# Side-chain replacements in a nanobody against the YhfW Rieske domain

The target is the Rieske domain of YhfW, a putative 2Fe-2S iron-sulfur protein from Bacillus subtilis. The site combines a stretch of β-structure and its connecting turn with loops near both ends of the domain. The binder is a 126-residue nanobody (VHH).

Target sequence: KPDVQFEDISPGEGKAVTINGRRAGAFRDETGCLHLVDTTCTHLGCEVEWNDSEHTWDCPCHGSRFKPSGEVVEGPAIKPLKQIDLD

Starting nanobody sequence: EVQLQASGGGLVQAGGSLRLSCAASGRTFSNYGSAWFRQAPGKEREFVTAISPTGSRTSYTDSVKGRFTISRDNAKNTVYLEMNSLKPEDTAVYYCATIYMIRLSSGSNYYYIVYWGQGTQVTVSS

The two are predicted to dock like this:
């Protein structure tokens, strides 16, 4: 029985979610597959937010930006967002 | 909530073919991946194949590659499994499932089972 529902995330869309009580982000790619990341910014730990215009996860604290799958686009962060396992 | 029913099983001689169908009821079928699993008597349920929500990505366990083909028709809310060159070791109850297909940074996929369907028996005689 699933604890997590991603049905309302369209292809190309990212959304903040909670997975097993932890903050996370989900992005659905063009094949319909999901990419799940911890939304904790790898610079100083602020929560990143989905930027629907740029299709990035953006840190509001110091301006780090990450690809939907978590790779760094723009620092000061240098490490990707952590990947989340559903179990 | 999604309900799934697999059908199309039966008795077939080795070398034969069967086509299984998995009909879904409920909303948002096209936002789920789908998978087939099978369970032989006395064994654990094992992964057979999966297909992405759009149908553009598929994966197969090694023992069925080249013999089995998964497909989906989202307009009909149905997933199919075409099984060719059947062998006695393919004998099992076949279950369809809806999944989240999760892309890892490694390029591989991880599958999370959302709903299980009812199974259909496939028996392959020598």
């Amino acid at each position: 029985k699933p604890d997590v529902q991603f049905e309302d995330i369209s292809p190309g869309e990212g959304k903040a979610v909670t997975i097993n009580g932890r903050r996370a982000g989900a992005f659905r790619d063009e094949t319909g597959c999901l990419h799940l990341v911890d939304t904790t910014c790898t610079h100083l730990g602020c929560e990143v937010e989905w930027n629907d215009s740029e299709h990035t996860w953006d840190c509001p604290c110091h301006g780090s930006r990450f690809k939907p799958s978590g790779e760094v686009v723009e620092g000061p962060a240098i490490k990707p967002l952590k990947q989340i396992d559903l179990d | 909530e999604v309900q799934l029913q697999a059908s199309g099983g039966g008795l077939v001689q080795a070398g034969g073919s069967l086509r299984l169908s998995c009909a879904a009821s409920g909303r948002t079928f096209s936002n789920y991946g789908s998978a087939w699993f099978r369970q032989a008597p006395g064994k654990e349920r094992e992964f057979v194949t999966a297909i992405s929500p759009t149908g553009s990505r598929t994966s197969y366990t090694d023992s069925v590659k080249g013999r089995f083909t998964i497909s989906r028709d989202n307009a009909k809310n149905t997933v199919y499994l075409e099984m060719n060159s059947l062998k006695p070791e393919d004998t099992a109850v076949y279950y369809c499932a809806t999944i989240y297909m999760i892309r890892l940074s490694s390029g591989s996929n991880y599958y999370y089972i959302v709903y299980w369907g009812q199974g259909t028996q496939v028996t392959v005689s020598s």

All structures and outcomes here are computed predictions, not measurements, and real binding may differ. Numbering is sequential along each chain and follows no antibody scheme.

In the starting model, the binder's CDR1 loop meets target Glu7 and Arg28, and CDR2 covers the turn at target Thr31 and Gly32. In CDR3, Met101 and Arg103 pair backbones with target Leu34, while later residues reach the target's C-terminal segment. Each variant is built on, and compared with, the best design so far, called the parent. All replacements are in the binder.

## Pro53Lys and Tyr100Arg

The Pro53Lys and Tyr100Arg replacements are predicted to leave the nanobody far less able to bind. In the parent, Pro53 rests against target Gly32, while Tyr100 lies against target Phe6 and Leu34 and hydrogen-bonds to the Phe6 backbone. Long, charged side chains may suit these surfaces poorly, but the variant cannot be placed reliably, so its contacts are unknown.

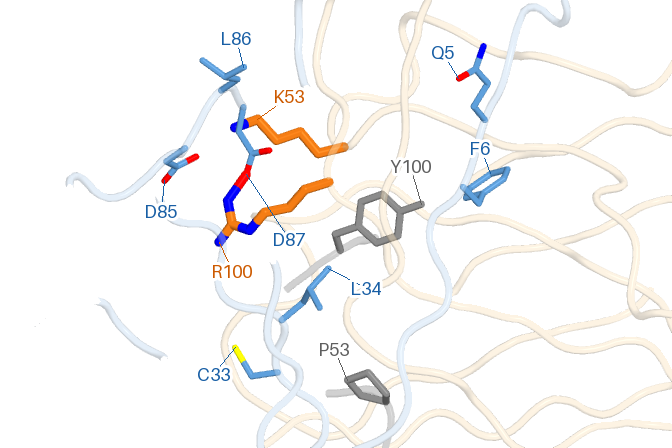
Tyr100Arg and Pro53Lys near target Phe6, Cys33, Leu34 and Leu86, with old side chains gray, new ones orange and target residues blue. These views use one predicted model apiece and draw its polar contacts as dashes; some don't hold up in repeat predictions, and the text doesn't count them.

## Ser56Thr

The Ser56Thr variant's predicted affinity seems about the same as the parent's. Either side chain only grazes target Thr31, so the added methyl group in CDR2 apparently finds little to do. The parent is kept.

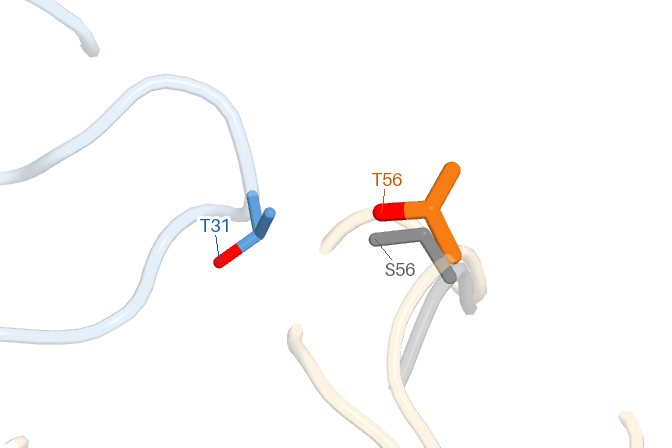
Ser56Thr beside target Thr31.

## Tyr100Lys

When Tyr100Lys is applied, binding is expected to weaken sharply. This replacement alone leaves the model without a dependable binding arrangement. The likely reason is that a flexible, charged lysine cannot supply the flat surface that tyrosine presents to the nonpolar target residues Phe6 and Leu34.

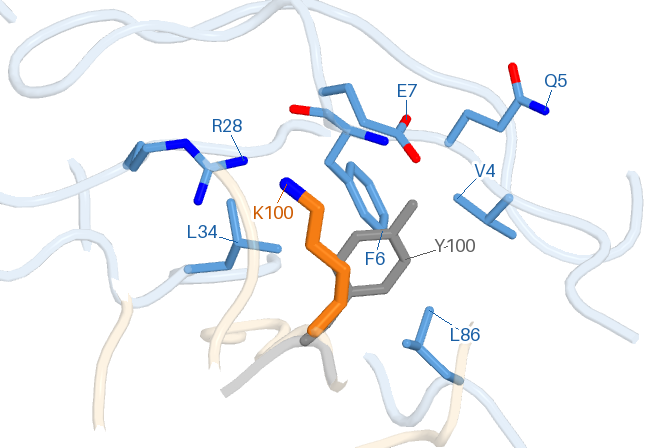
Tyr100Lys overlaid on the parent's pose, near target Phe6, Glu7 and Leu34.

## Ile102Pro, Leu104Tyr, Ser105Lys and Tyr112Arg

Evaluated together, Ile102Pro, Leu104Tyr, Ser105Lys and Tyr112Arg greatly hurt predicted binding. In the parent, Ile102 sits among target Leu34, Leu36 and Leu86, Tyr112 touches target Pro2 and Leu86, and Ser105 hydrogen-bonds to target Gln83, which Leu104 skims. No reliable complex emerges. Proline could distort the paired backbone and the charges could disturb nonpolar contacts, but these effects cannot be separated.

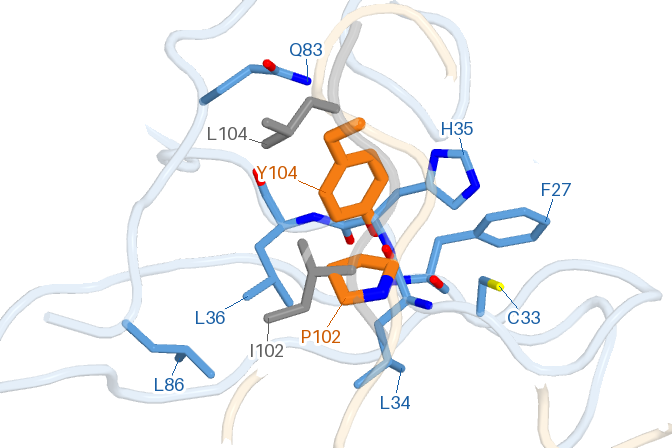
Leu104Tyr and Ile102Pro overlaid on the parent's pose, near target Leu34, Leu36, Gln83 and Leu86.

## Pro53Ala and Met101Trp

Relative to the parent, Pro53Ala with Met101Trp makes the modelled interaction stronger. Trp101 keeps methionine's contact with target Cys33 and its backbone pairing with target Leu34, while Ala53 touches the turn more lightly than proline.

The gains appear nearby: binder Ser52 hydrogen-bonds to the target Thr31 backbone, and binder Arg103 forms a salt bridge with target Asp29. Binder Tyr110 loses its hydrogen bond to target Asp85. The pair may let the loops settle better around the turn, and this variant becomes the parent.

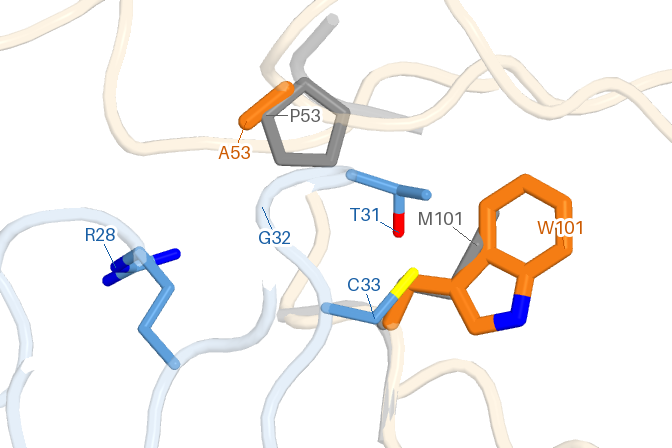
Met101Trp and Pro53Ala with target Arg28, Thr31, Gly32 and Cys33.

## Asn31Leu, Ser52Asp, Thr54Pro and Tyr110Val

With Asn31Leu, Ser52Asp, Thr54Pro and Tyr110Val, computed affinity is sharply down. Leucine cannot reproduce asparagine's side-chain hydrogen bond to the target Glu7 backbone. Asp52 and Pro54 give up the hydrogen bonds to target Thr31, proline having neither a backbone NH nor a hydroxyl. Val110 loses tyrosine's bond to target Asp87, and the binder's Arg103 salt bridge also goes. New contacts with target Asp85 evidently do not compensate.

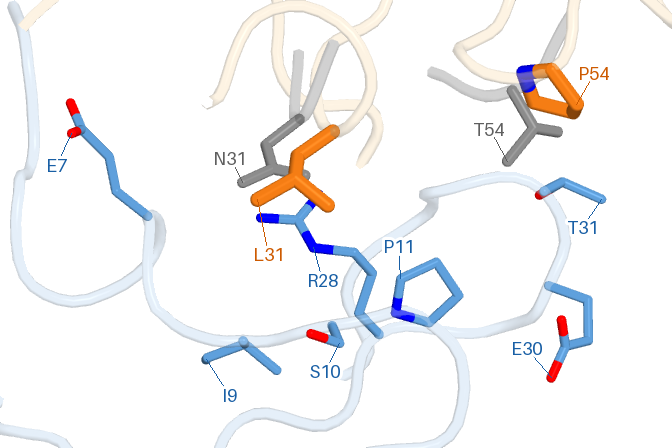
Asn31Leu and Thr54Pro with target Glu7, Arg28, Glu30 and Thr31.

## Trp101Ile and Tyr110Thr

The Trp101Ile and Tyr110Thr variant is expected to be much less able to bind. Ile101 retains the contacts with target Cys33 and Leu34, but the short Thr110 has no lasting partner where tyrosine reaches target Asp87. Binder Thr54 loses its backbone pairing with target Thr31, and binder Arg103 its salt bridge. Either replacement could contribute.

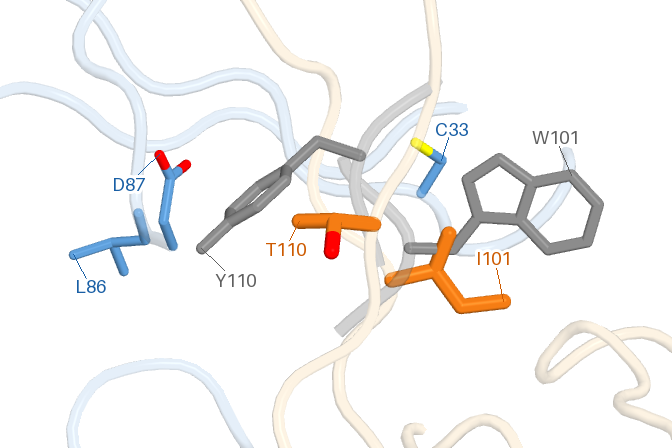
Trp101Ile and Tyr110Thr with target Cys33, Leu86 and Asp87.

## Ser105Arg

The Ser105Arg variant's modelled affinity appears roughly level with the parent's. Arginine keeps the backbone hydrogen bond to target Gln83, extends along target Glu71 and Pro80, and bonds to the backbones of target Ser69 and Leu81. The extra contacts bring no clear benefit, perhaps because ordering and desolvating a long, charged side chain has a cost. The parent keeps serine.

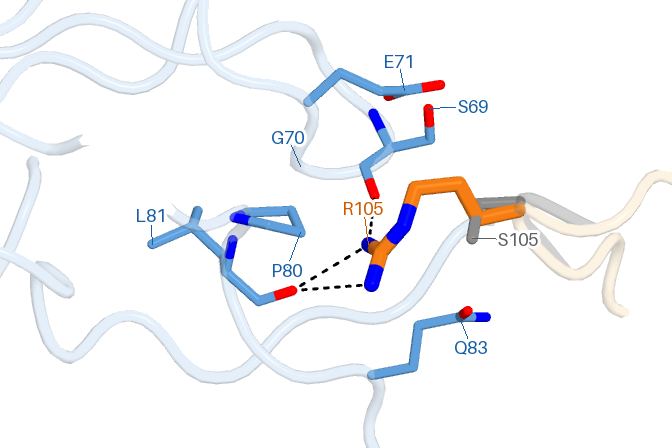
Ser105Arg with target Ser69, Glu71, Pro80, Leu81 and Gln83.

## Thr54Ser, Tyr100Leu, Arg103Lys and Leu104Asp

Applying Thr54Ser, Tyr100Leu, Arg103Lys and Leu104Asp is predicted to weaken binding greatly. The changes remove a methyl group beside target Thr31, the ring against target Phe6 and Leu34, and the guanidinium paired with target Asp29. They also add negative charge near the target's acidic tail. The variant has no trustworthy placement, so the cause remains open.

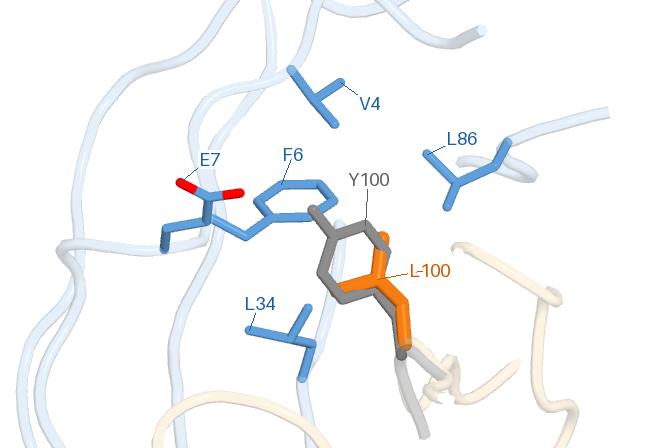
Tyr100Leu overlaid on the parent's pose, near target Phe6, Glu7 and Leu34.

## Trp101Ile

Evaluated alone, Trp101Ile severely hurts computed binding. Contacts with target Cys33 and Leu34 persist, yet binder Ser52 and Thr54 lose part of their hold on target Thr31, and binder Arg103 loses its salt bridge to target Asp29. The broad indole may support the surrounding interface in a way that a smaller, β-branched side chain cannot.

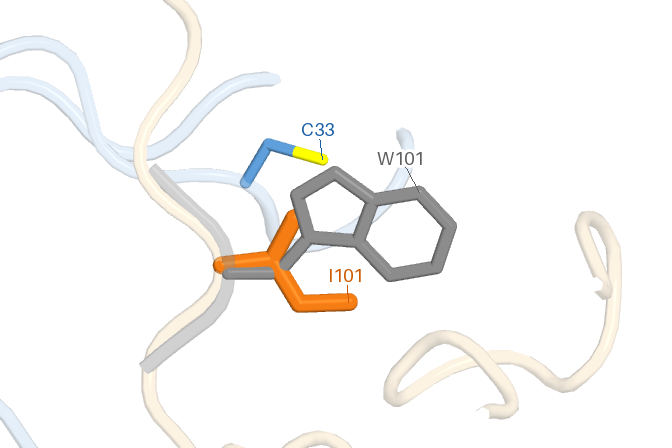
Trp101Ile beside target Cys33.

## Tyr110Phe

Compared with the parent, Tyr110Phe makes the predicted interaction stronger. Removing the hydroxyl sacrifices a hydrogen bond to target Asp87, but the ring now lies along target Asp85, Leu86 and Asp87. Binder Ile102 and Leu104 also come against target Asp85. A closer fit along this tail seems to be worth more than a hydrogen bond that water could also supply. This variant becomes the parent.

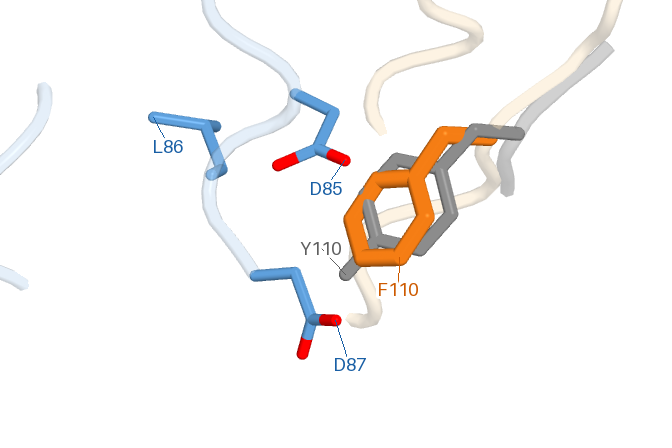
Tyr110Phe with target Asp85, Leu86 and Asp87.

## Tyr32Met and Ser56Thr

For Tyr32Met with Ser56Thr, computed affinity is essentially flat. Methionine takes over tyrosine's contact with target Glu7, suggesting that this CDR1 position does not need a ring. Thr56 stays at the fringe of target Thr31. The parent is unchanged.

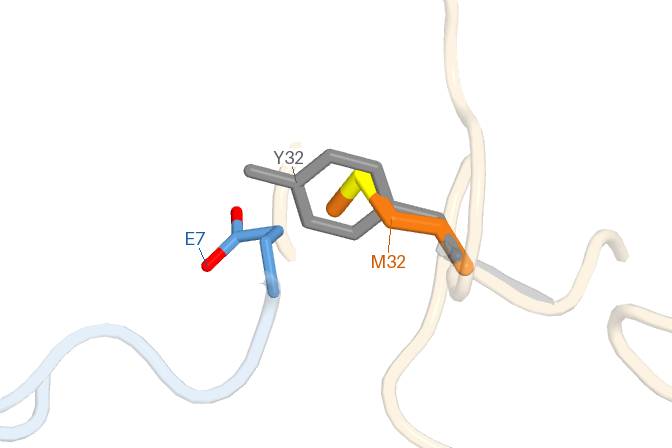
Tyr32Met beside target Glu7.

## Ser52Leu and Leu104Gly

Ser52Leu and Leu104Gly are predicted to leave the nanobody far less able to bind. Leu52 lacks the hydroxyl that bonds to the target Thr31 backbone, and Gly104 has no side chain to lay against target Asp85. The binder shifts: its Thr54 and Arg57 lose interactions with target Thr31, while its Ser105 gains hydrogen bonds to target Asp85. Added bulk in CDR2 and added flexibility in CDR3 are both plausible causes.

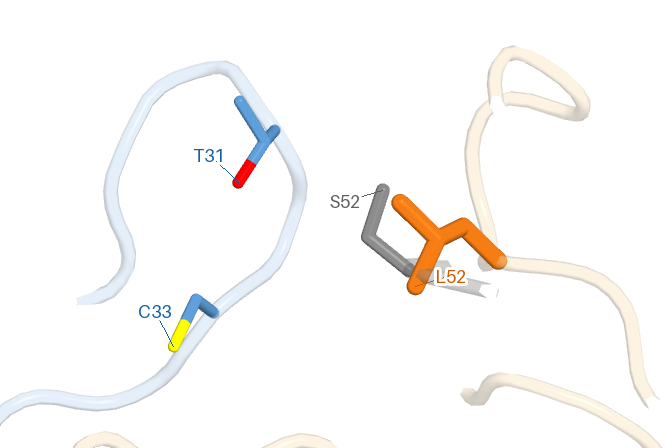
Ser52Leu with target Thr31 and Cys33.

## Thr28His, Ser56Leu, Arg57Thr and Tyr100Arg

When Thr28His, Ser56Leu, Arg57Thr and Tyr100Arg are applied, binding is expected to weaken markedly. In the parent, Thr28 and Ser56 are peripheral, Arg57 leans on target Thr31, and Tyr100 covers target Phe6 and Leu34 while hydrogen-bonding to target Glu7. The variant's position on the target is uncertain. Loss of Tyr100 is a likely contributor, given the Tyr100Lys result, but is not isolated here.

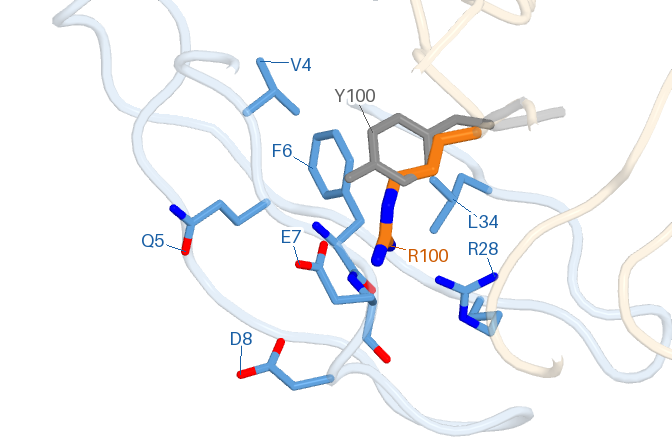
Tyr100Arg overlaid on the parent's pose, near target Phe6, Glu7, Arg28 and Leu34.

## Ser56Tyr and Leu104Arg

Assessed as a pair, Ser56Tyr and Leu104Arg greatly hurt modelled binding. Tyr56 brushes target Glu30 instead of Thr31, and Arg104 trades leucine's contact with target Asp85 for a salt bridge to target Asp87. Meanwhile, binder Ser52 and Thr54 lose contacts at target Thr31, and binder Ile102 leaves target Asp85. The new charge pair apparently cannot offset the looser fit.

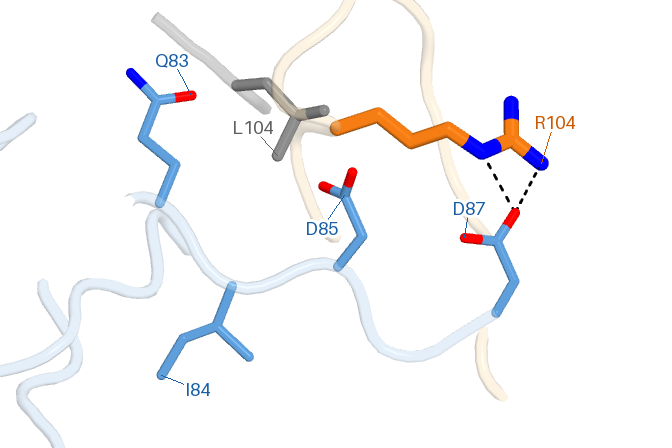
Leu104Arg with target Gln83, Ile84, Asp85 and Asp87.

## Tyr32Met, Ser56Thr, Ser105Arg and Asn109Asp

Relative to the parent, Tyr32Met, Ser56Thr, Ser105Arg and Asn109Asp make the computed interaction stronger. Met32 maintains contact with target Glu7, and Thr56 remains peripheral. Arg105 again reaches the backbones of target Ser69 and Leu81, and binder Leu104 gains contact with target Gln83. Neither Asn109 nor Asp109 touches the target consistently.

The first three replacements made little difference in earlier variants, although Ser105Arg was tried on a different parent. The gain could reflect the combination or an indirect effect of Asp109, and the contacts do not settle which. All four are carried forward.

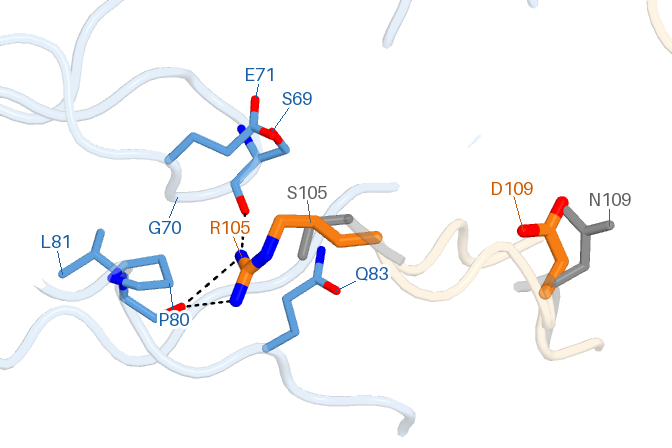
Ser105Arg and Asn109Asp with target Ser69, Glu71, Pro80, Leu81 and Gln83.

## Trp101Phe

With Trp101Phe, the predicted interaction is much weaker than the parent's. Phenylalanine preserves the contacts with target Cys33 and Leu34, but binder Ser52 and Arg57 no longer sit closely against target Thr31, and binder Leu104 leaves target Asp85. As with isoleucine, the losses lie elsewhere. An aromatic ring alone seems insufficient, which points to the size or shape of the indole.

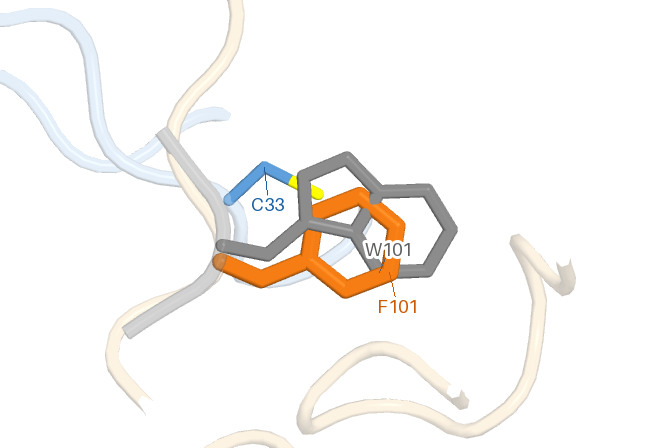
Trp101Phe beside target Cys33.

## Arg57His, Arg103His, Leu104Thr and Tyr112Phe

For Arg57His, Arg103His, Leu104Thr and Tyr112Phe, predicted affinity is steeply down. His57 and Phe112 preserve their predecessors' contacts. His103, shorter than arginine and mostly uncharged, keeps the backbone pairing with target Leu34 but loses target Asp29 and Cys33. Thr104 only skims target Gln83, and binder Phe110 loses target Asp85 and Asp87. This pattern suggests positions 103 and 104 as the cause, without isolating either.

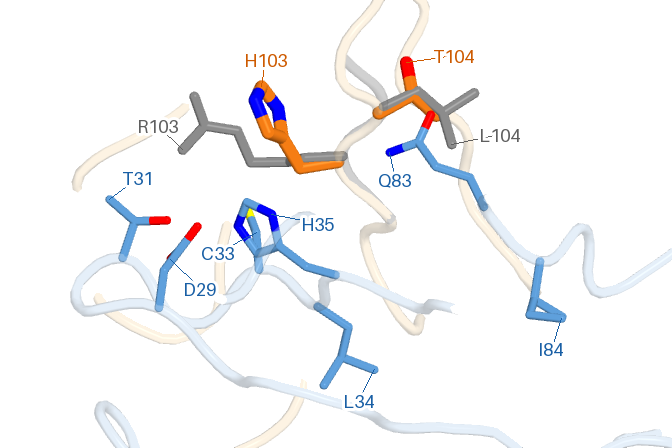
Arg103His and Leu104Thr with target Asp29, Cys33, Leu34, His35 and Gln83.

## The resulting design

The best design carries Tyr32Met, Pro53Ala, Ser56Thr, Met101Trp, Ser105Arg, Asn109Asp and Tyr110Phe. Its predicted binding is far better than that of the starting nanobody, and its interface is modelled with confidence.

Final sequence: EVQLQASGGGLVQAGGSLRLSCAASGRTFSNMGSAWFRQAPGKEREFVTAISATGTRTSYTDSVKGRFTISRDNAKNTVYLEMNSLKPEDTAVYYCATIYWIRLRSGSDFYYIVYWGQGTQVTVSS

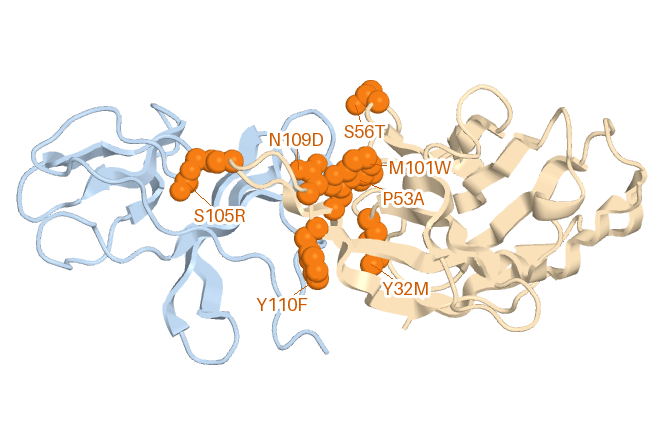
The whole final complex, with the target pale blue, the binder pale orange and side chains that differ from the start as orange spheres.

## What the target wants from a binder

The predictions favor a CDR3 that pairs backbones with target Leu34 and surrounds that pairing with large side chains. Single replacements give the clearest evidence: tyrosine over lysine at binder position 100, against target Phe6 and Leu34; tryptophan over isoleucine or phenylalanine at 101, beside target Cys33; and phenylalanine over tyrosine at 110, along the target's tail.

Combined replacements suggest, less firmly, keeping nonpolar Ile102 and Leu104 in the binder, Arg103 opposite target Asp29, and the small hydroxyl residues Ser52 and Thr54 at target Thr31. Binder positions 32, 56 and 105 accept methionine, threonine and arginine, respectively.

The predictions argue against positive charge at binder position 100, the smaller side chains substituted for Trp101, and changes that loosen CDR2 from the target's turn. An added salt bridge or hydrogen bond at the rim does not appear to make up for such losses.